Biochemist: The target is a phosphatidylethanolamine-binding protein from Pseudomonadota: MVHRDGEPTMTFRPALMAALLLAASPAEAFELHSPDFTEKSPIPTRNVFSGFGCTGGNQSPALSWSAPPAGTRSFAITIYDPDAPTGSGWWHWVVFNLPADTRGLPAGAGDGAKPKLPAGAVQSRTDYGTPGYGGPCPPQGDEPHRYVVTVHALKVDSLSLPPEPSAAMVGFNLNAASLGKASLTARYGR

The starting binder is a nanobody: QVQLVESGGGLVQPGGSLRLSCVDSRSNLSYNLLNWYRQAPGKERELVAALLRSFYARYADSVKGRFTISRDNAKNTVYLQMRDLKPEDTAVYYCNLQNISTGEPDPWGQGTQVTVSS

Computed backbone of the complex, before any changes:
């Protein structure tokens, strides 16, 4: 007297659904390079300011960058010394409205009188009071100052700014339009 | 090209004052960085004062509080006011006027001698 009802063969072996985690390939990092401004060596004399007690060549550095964020519509370049004893640093170079296909600038592109920039690019006024690259000239005897070079990838085709915006106003607008940025830091002291 | 004429040097006693002047003889160039240098016998030329535009001045530590750089745009003239002069200020003083926008180096003038002696 016991039913030989075979236990239902419904041993539901839950198939261990190995969740196939698709390992996304690492995206190429947005990178900035320069043969002139390197992290391991002082900024060369050819890039140092001419005047103010400095005897450099005042040539803007050659720059190249790769793997900008998708959706980049324009670029900007800034060079900023946060160590200058002004309360606001020192803005050495500000360029914006670089076309979306831009991937570098040649040495000397930032000349104030004879720039070598793509059509449509604008150079803003620096803390030297004029448009165009003005090189390092930190106070003699200071610890070497940092010179932060940044390429800004922007989600807009162009910035529309007043005729002579301050470098700080350009920086505010760059932040508002930024998809991402890449930086390198070079040093100079004398 | 640009010809700069420095003047106002001379012999002065310690504690005395002089005002140096620098004039561009062509009087029609726009300058945005103004420099005064000096060179004592047997020494390298050194920056004494610089004026960026009309607002930012840099001075050598040895002259801070004693020397003042200025400009008079109406006269196209740059000044170096020197007060409390010391024997170590004895040198030939040179001006150098720049237009940063062009990047062209400017020639040096002949200079003006300042001699501070007891």
């Amino acid at each position: 007297m016991v039913h030989r009802d075979g236990e239902p063969t419904m041993t539901f072996r839950p198939a261990l659904m190995a969740a196939l985690l698709l390992a996304a390939s690492p995206a190429e990092a947005f990178e900035l390079h320069s043969p002139d401004f390197t992290e391991k060596s002082p900024i060369p004399t050819r890039n140092v300011f001419s005047g103010f007690g400095c005897t450099g060549g005042n040539q803007s550095p050659a720059l190249s960058w790769s793997a900008p964020p998708a959706g980049t519509r324009s670029f900007a370049i800034t060079i900023y010394d946060p160590d200058a004893p002004t309360g606001s640093g020192w803005w050495h170079w500000v360029v914006f409205n670089l076309p979306a296909d831009t991937r570098g600038l040649p040495a000397g592109a930032g000349d104030g009188a004879k720039p070598k920039l793509p059509a449509g690019a604008v150079q803003s006024r620096t803390d030297y009071g004029t448009p165009g690259y003005g090189g390092p000239c930190p106070p003699q005897g200071d610890e070497p100052h940092r010179y932060v070079v940044t390429v800004h990838a922007l989600k807009v085709d162009s910035l529309s700014l007043p005729p002579e915006p301050s470098a700080a106003m350009v920086g505010f607008n760059l932040n508002a339009a930024s998809l991402g940025k890449a930086s390198l830091t070079a040093r100079y002291g004398r | 090209q640009v010809q700069l004429v420095e003047s106002g040097g001379g012999l002065v006693q310690p504690g005395g004052s002089l005002r140096l002047s620098c004039v561009d003889s062509r009087s029609n160039l726009s300058y945005n960085l103004l420099n005064w240098y000096r060179q004592a016998p047997g020494k390298e030329r050194e920056l004494v004062a610089a004026l960026l535009r009309s607002f930012y001045a840099r001075y050598a530590d040895s002259v801070k509080g004693r020397f003042t750089i200025s400009r008079d745009n109406a006269k196209n003239t740059v000044y170096l006011q020197m007060r409390d002069l010391k024997p170590e200020d004895t040198a030939v003083y040179y001006c150098n006027l720049q237009n940063i926008s062009t990047g062209e180096p400017d020639p040096w003038g002949q200079g003006t001698q300042v001699t501070v002696s007891s």

Numbering is sequential along each chain, not an antibody scheme. Where does the nanobody sit?

Structural biologist: On target loops bearing Phe49, Phe52, Ala113, Tyr128 and Cys137, plus Trp90 on a strand. The site mixes aromatic rings with exposed backbone. All structures and outcomes here come from computation, not experiment.

Biochemist: The first mutant changes the binder's leucine 33 to tyrosine and tyrosine 56 to phenylalanine. Leu33, in CDR1, touches target Phe49, Gly51 and Phe52; Tyr56, in CDR2, touches Phe52 and Trp90. Does this weaken the interaction?

Structural biologist: Yes, the predicted interaction weakens sharply, and no reliable pose emerges. A ring at 33 may crowd the target loop, or the lost hydroxyl may matter.

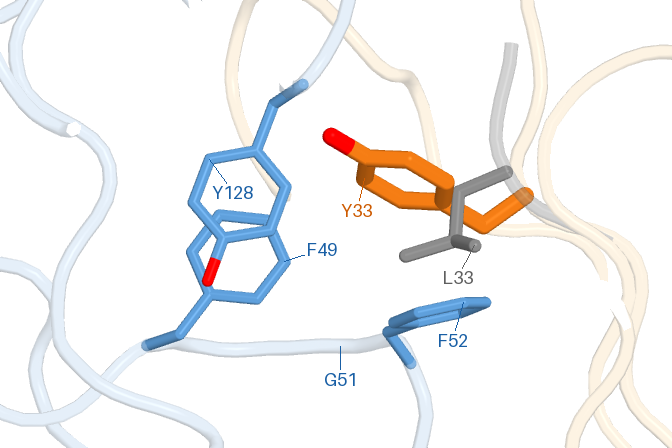
Leucine 33 to tyrosine near Phe49, Gly51, Phe52 and Tyr128, with old side chains gray, new ones orange and target residues blue. Only one of the repeated predictions is pictured each time, with dashes for its possible hydrogen bonds; the text counts only contacts that most of the models share.

Biochemist: Binder Ser30 has no steady contact, while Ser101, in CDR3, hydrogen-bonds backbone to backbone with target Ala113. Serine 30 to asparagine with serine 101 to proline would impair recognition. True?

Structural biologist: True, predicted recognition is severely impaired, with no dependable placement. Proline lacks an amide hydrogen and restricts the backbone, which could disrupt that pairing.

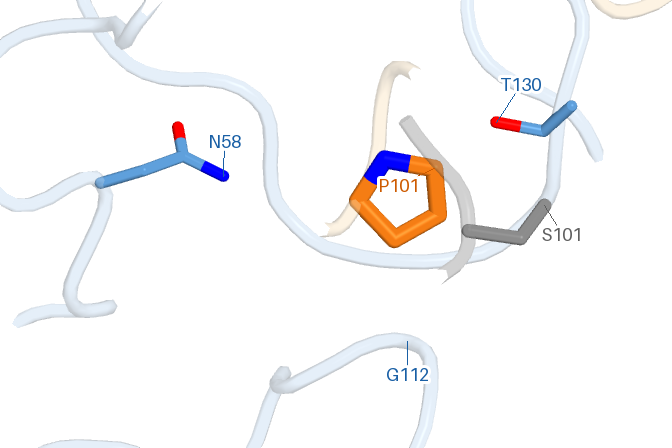
Serine 101 to proline near target Asn58, Gly112 and Thr130.

Biochemist: Binder Arg58, in CDR2, packs against target Phe52, hydrogen-bonds to the Phe52 and Cys137 backbones, and lies near the like-charged Arg190. Is binding preserved with arginine 58 to isoleucine plus tyrosine 56 to leucine, beside Phe52 and Trp90?

Structural biologist: No, predicted binding is greatly reduced. Ile58 still touches Phe52, but its hydrogen bonds are gone, as is binder Asn35's to Phe52. Leu56 reaches only Trp90. These losses apparently outweigh any relief of charge repulsion.

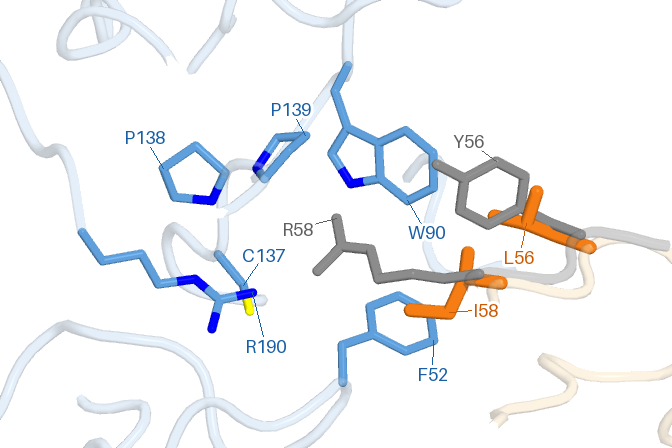
Arginine 58 to isoleucine and tyrosine 56 to leucine near target Phe52, Trp90, Cys137 and Arg190.

Biochemist: Binder Ile100 rests on target Phe49, and Ser101 pairs with Ala113. Characterise isoleucine 100 to proline with serine 101 to glycine.

Structural biologist: Very unfavourable: predicted binding suffers and the pose becomes uncertain. A rigid residue beside a flexible one may reshape CDR3.

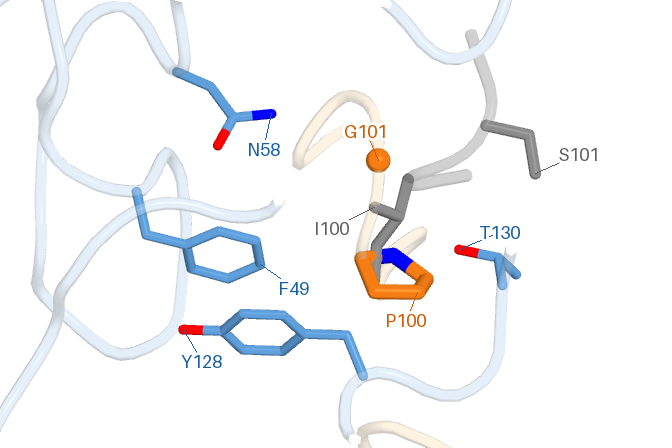
Isoleucine 100 to proline and serine 101 to glycine near target Phe49, Asn58, Tyr128 and Thr130.

Biochemist: Neither binder Leu34, in CDR1, nor Phe55, in CDR2, steadily touches the target. Say whether leucine 34 to serine with phenylalanine 55 to glycine hurts or helps.

Structural biologist: It helps in the prediction, and this mutant becomes the running best. The contacts don't explain why: neither new residue engages the target, Leu33 loses target Gly51, and binder Asn35 and Arg53 lose hydrogen bonds to Phe52 and Gly129. Perhaps the loops settle differently.

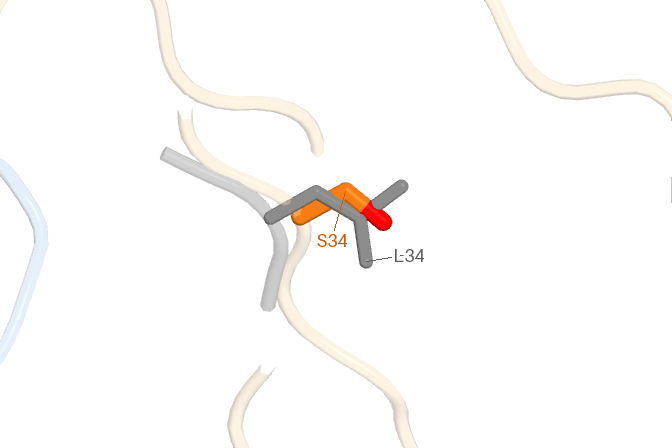
Leucine 34 to serine, with no target residue close enough to draw.

Biochemist: In that design, binder Leu52, in CDR2, meets target Phe52, Trp90 and Tyr128, and Tyr56 shares Phe52 and Trp90. Does leucine 52 to asparagine with tyrosine 56 to glycine weaken the interaction?

Structural biologist: Yes, drastically in the model, which finds no convincing pose. A polar amide and a missing side chain probably leave those rings poorly covered.

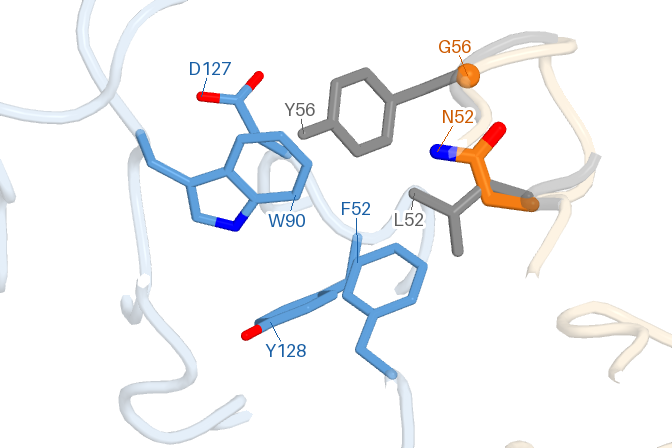
Leucine 52 to asparagine and tyrosine 56 to glycine, overlaid on the earlier pose, near target Phe52, Trp90 and Tyr128.

Biochemist: Binder Asn32, in CDR1, grazes target Thr130. Asparagine 32 to threonine, with tyrosine 56 to leucine against Phe52 and Trp90, would impair recognition. True?

Structural biologist: True, predicted recognition is impaired, though less drastically. Thr32 packs against Thr130, Leu56 keeps both partners, and Leu33 trades target Phe49 for Gly51. Leucine may cover the rings less well than tyrosine, but its effect isn't isolated.

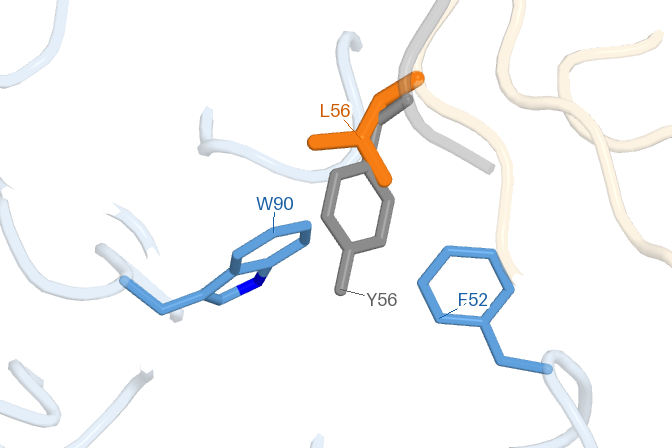
Tyrosine 56 to leucine beside target Phe52 and Trp90.

Biochemist: Is binding preserved with asparagine 32 to leucine, at the edge of target Thr130, and serine 101 to leucine, at the Ala113 pairing?

Structural biologist: No, it's predicted to fall steeply, without a trustworthy pose. Leucine may be too bulky or greasy at either spot.

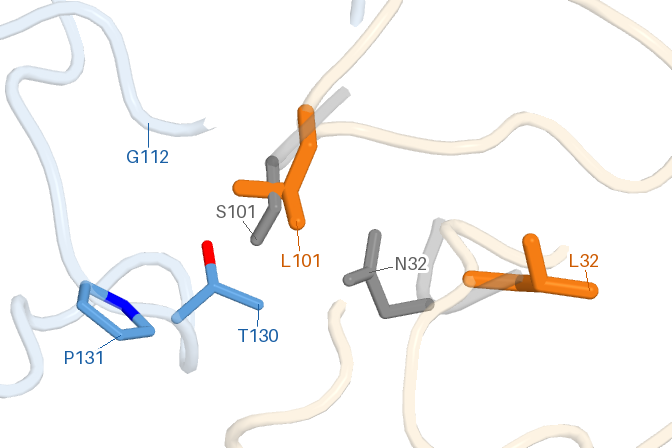
Serine 101 and asparagine 32, each to leucine, near target Gly112, Thr130 and Pro131.

Biochemist: In CDR3, Gln98 hydrogen-bonds to the target's Ser50 backbone and Thr102 brushes Ala113. Characterise glutamine 98 to histidine with threonine 102 to tyrosine.

Structural biologist: Strongly unfavourable by prediction, with the placement unresolved. Histidine may not reproduce glutamine's reach, or tyrosine may crowd the loop.

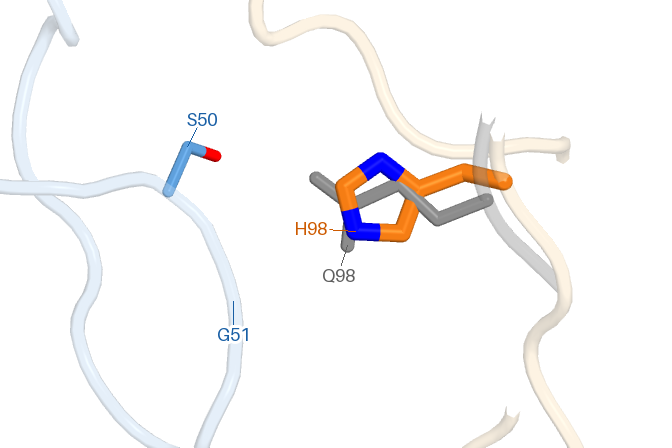
Glutamine 98 to histidine beside target Ser50 and Gly51.

Biochemist: Binder Tyr56 covers target Phe52 and Trp90; Arg58 now packs on Phe52 and hydrogen-bonds only to Cys137. Say whether tyrosine 56 to serine with arginine 58 to tyrosine hurts or helps.

Structural biologist: It's predicted to hurt badly, leaving no credible pose. A ring at 58 seemingly cannot replace both the ring at 56 and arginine's hydrogen bond.

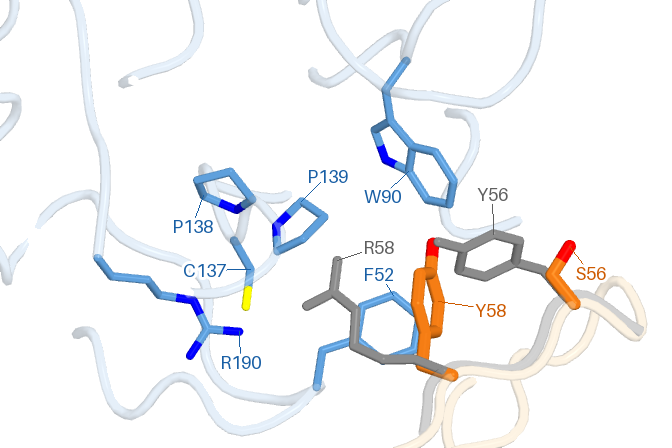
Arginine 58 to tyrosine and tyrosine 56 to serine, overlaid on the earlier pose, near target Phe52, Trp90, Cys137 and Arg190.

Biochemist: Binder Ser54, in CDR2, has no steady contact, and Ser101 pairs with target Ala113. Does changing serine 54 and serine 101 to threonine weaken the interaction?

Structural biologist: No, the predicted interaction tightens, making this the running best. Thr54 lightly touches target Asp127, Tyr128 and Gly129, while Thr101 packs against Gly112 and Ala113 in place of the hydrogen bond. The added methyl groups plausibly fill small gaps, though either substitution could be responsible.

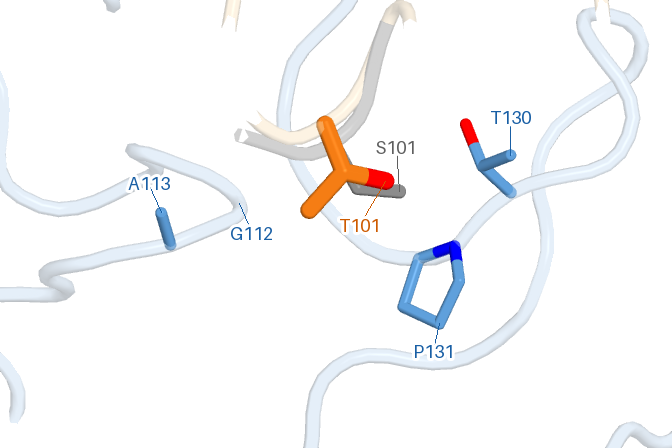
Serine 101 to threonine near target Gly112, Ala113, Thr130 and Pro131.

Biochemist: There, binder Leu33 touches target Phe49 and Phe52, and Arg58 holds Phe52 and Cys137. Leucine 33 to asparagine with arginine 58 to leucine would impair recognition. True?

Structural biologist: True, modelled recognition drops heavily and no pose is dependable. Asparagine probably suits the rings poorly, and leucine's side chain cannot hydrogen-bond.

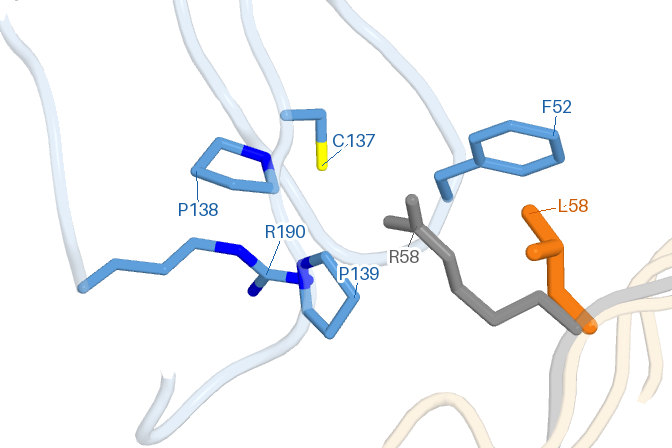
Arginine 58 to leucine, overlaid on the earlier pose, near target Phe52, Cys137 and Arg190.

Biochemist: Is binding preserved with leucine 52 to phenylalanine, amid target Phe52, Trp90 and Tyr128, and arginine 58 to threonine, by Phe52 and Cys137?

Structural biologist: No, predicted binding is far lower and the docking uncertain. Phenylalanine may overfill the space, and threonine is probably too short to reach Cys137.

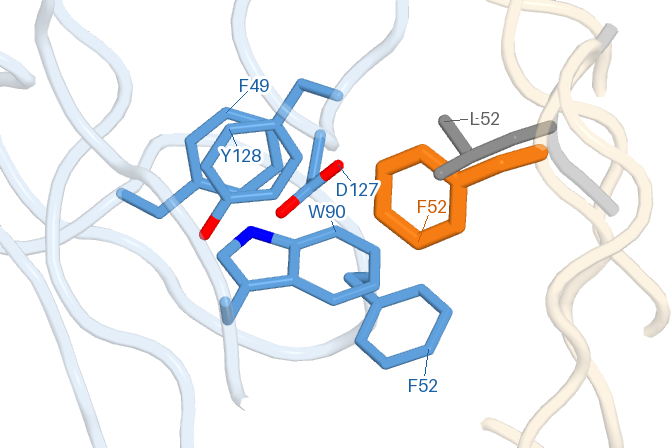
Leucine 52 to phenylalanine among target Phe49, Phe52, Trp90 and Tyr128.

Biochemist: Characterise leucine 52 to valine with tyrosine 56 to arginine, both at the target's aromatic cluster.

Structural biologist: Highly unfavourable for predicted binding, with no settled pose. Valine has less reach, and arginine may put charge where a ring fits better.

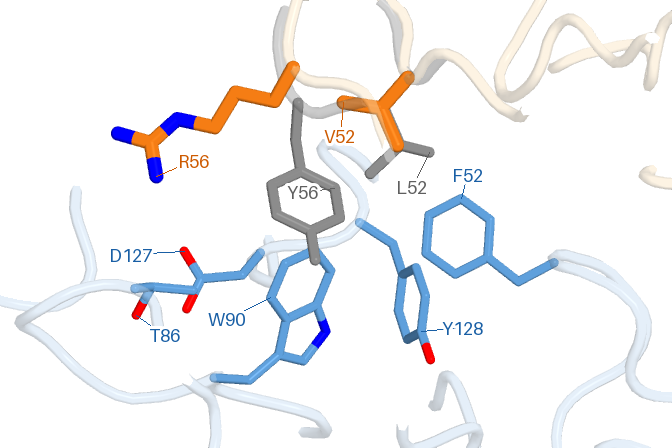
Leucine 52 to valine and tyrosine 56 to arginine, overlaid on the earlier pose, near target Phe52, Trp90 and Tyr128.

Biochemist: Binder Leu33 lies against target Phe49 and Phe52, and Thr101 against Gly112 and Ala113. Say whether leucine 33 to isoleucine with threonine 101 to tyrosine hurts or helps.

Structural biologist: It hurts greatly in the prediction, and no reliable complex forms. Tyrosine may be too large there, or isoleucine's branching may spoil the fit.

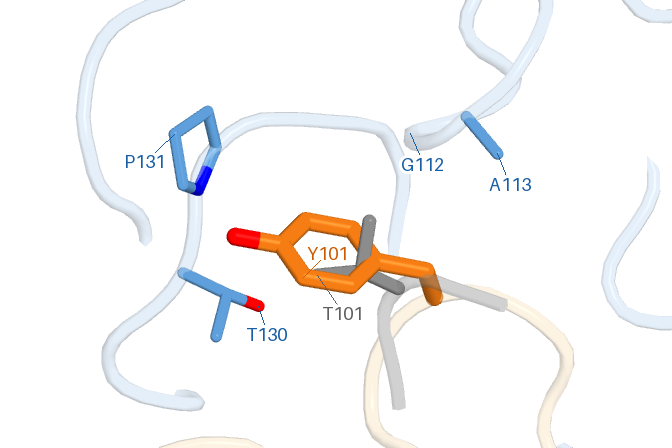
Threonine 101 to tyrosine, overlaid on the earlier pose, near target Gly112, Ala113, Thr130 and Pro131.

Biochemist: Binder Arg53, in CDR2, now lacks steady contact, and Ile100 touches target Phe49. Does arginine 53 to leucine with isoleucine 100 to proline weaken the interaction?

Structural biologist: Yes, by a wide predicted margin, with the pose in doubt. Both mutants carrying Pro100 fare poorly, suggesting it distorts CDR3, though it never appears alone.

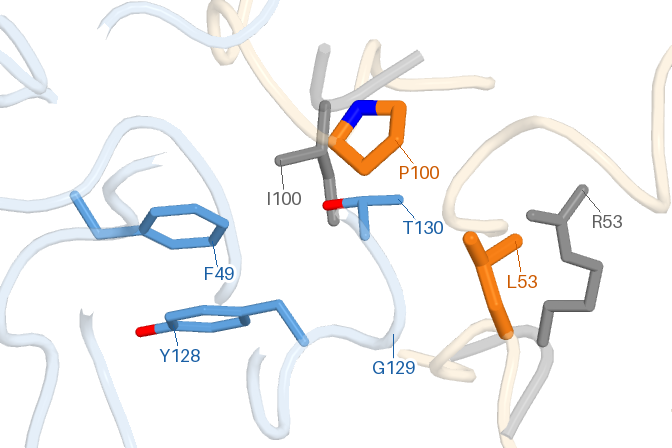
Isoleucine 100 to proline and arginine 53 to leucine, overlaid on the earlier pose, near target Phe49, Tyr128, Gly129 and Thr130.

Biochemist: Which design is best overall?

Structural biologist: The one combining leucine 34 to serine, serine 54 to threonine, phenylalanine 55 to glycine and serine 101 to threonine. Its predicted binding is far better than the starting design's, with a confidently modelled interface: QVQLVESGGGLVQPGGSLRLSCVDSRSNLSYNLSNWYRQAPGKERELVAALLRTGYARYADSVKGRFTISRDNAKNTVYLQMRDLKPEDTAVYYCNLQNITTGEPDPWGQGTQVTVSS

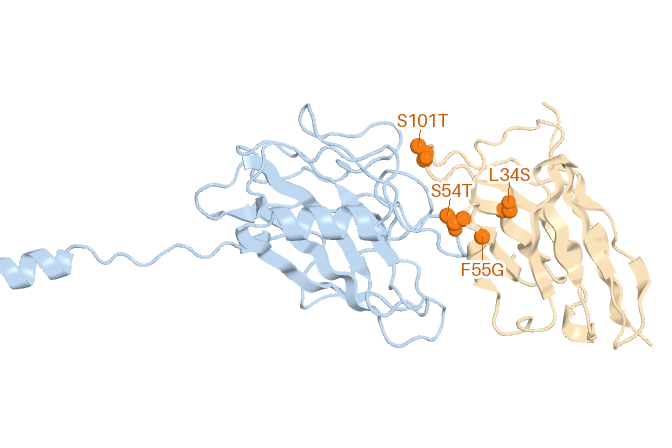
The final complex, target pale blue and binder pale orange, with substituted side chains as orange spheres.

Biochemist: So what does this target want?

Structural biologist: The predictions favour nonpolar cover for its aromatic rings. Target Phe52 is central, surrounded by binder Leu33, Leu47, Ala50, Leu52, Tyr56 and Arg58. Keep leucine at 52 and tyrosine at 56, which also cover Trp90, and Leu33 and Ile100 against Phe49. Long polar side chains suit the exposed backbone: Arg58 for Cys137, despite nearby Arg190, and Gln98 for Ser50. Small residues are favoured at binder positions 34, 54, 55 and 101, with threonine at 101 fitting against target Gly112 and Ala113.

Avoid proline at 100 or 101, bulk at 101, and replacing Leu33, Leu52, Tyr56 or Arg58. Because every substitution comes paired with another, these preferences for individual positions remain inferences.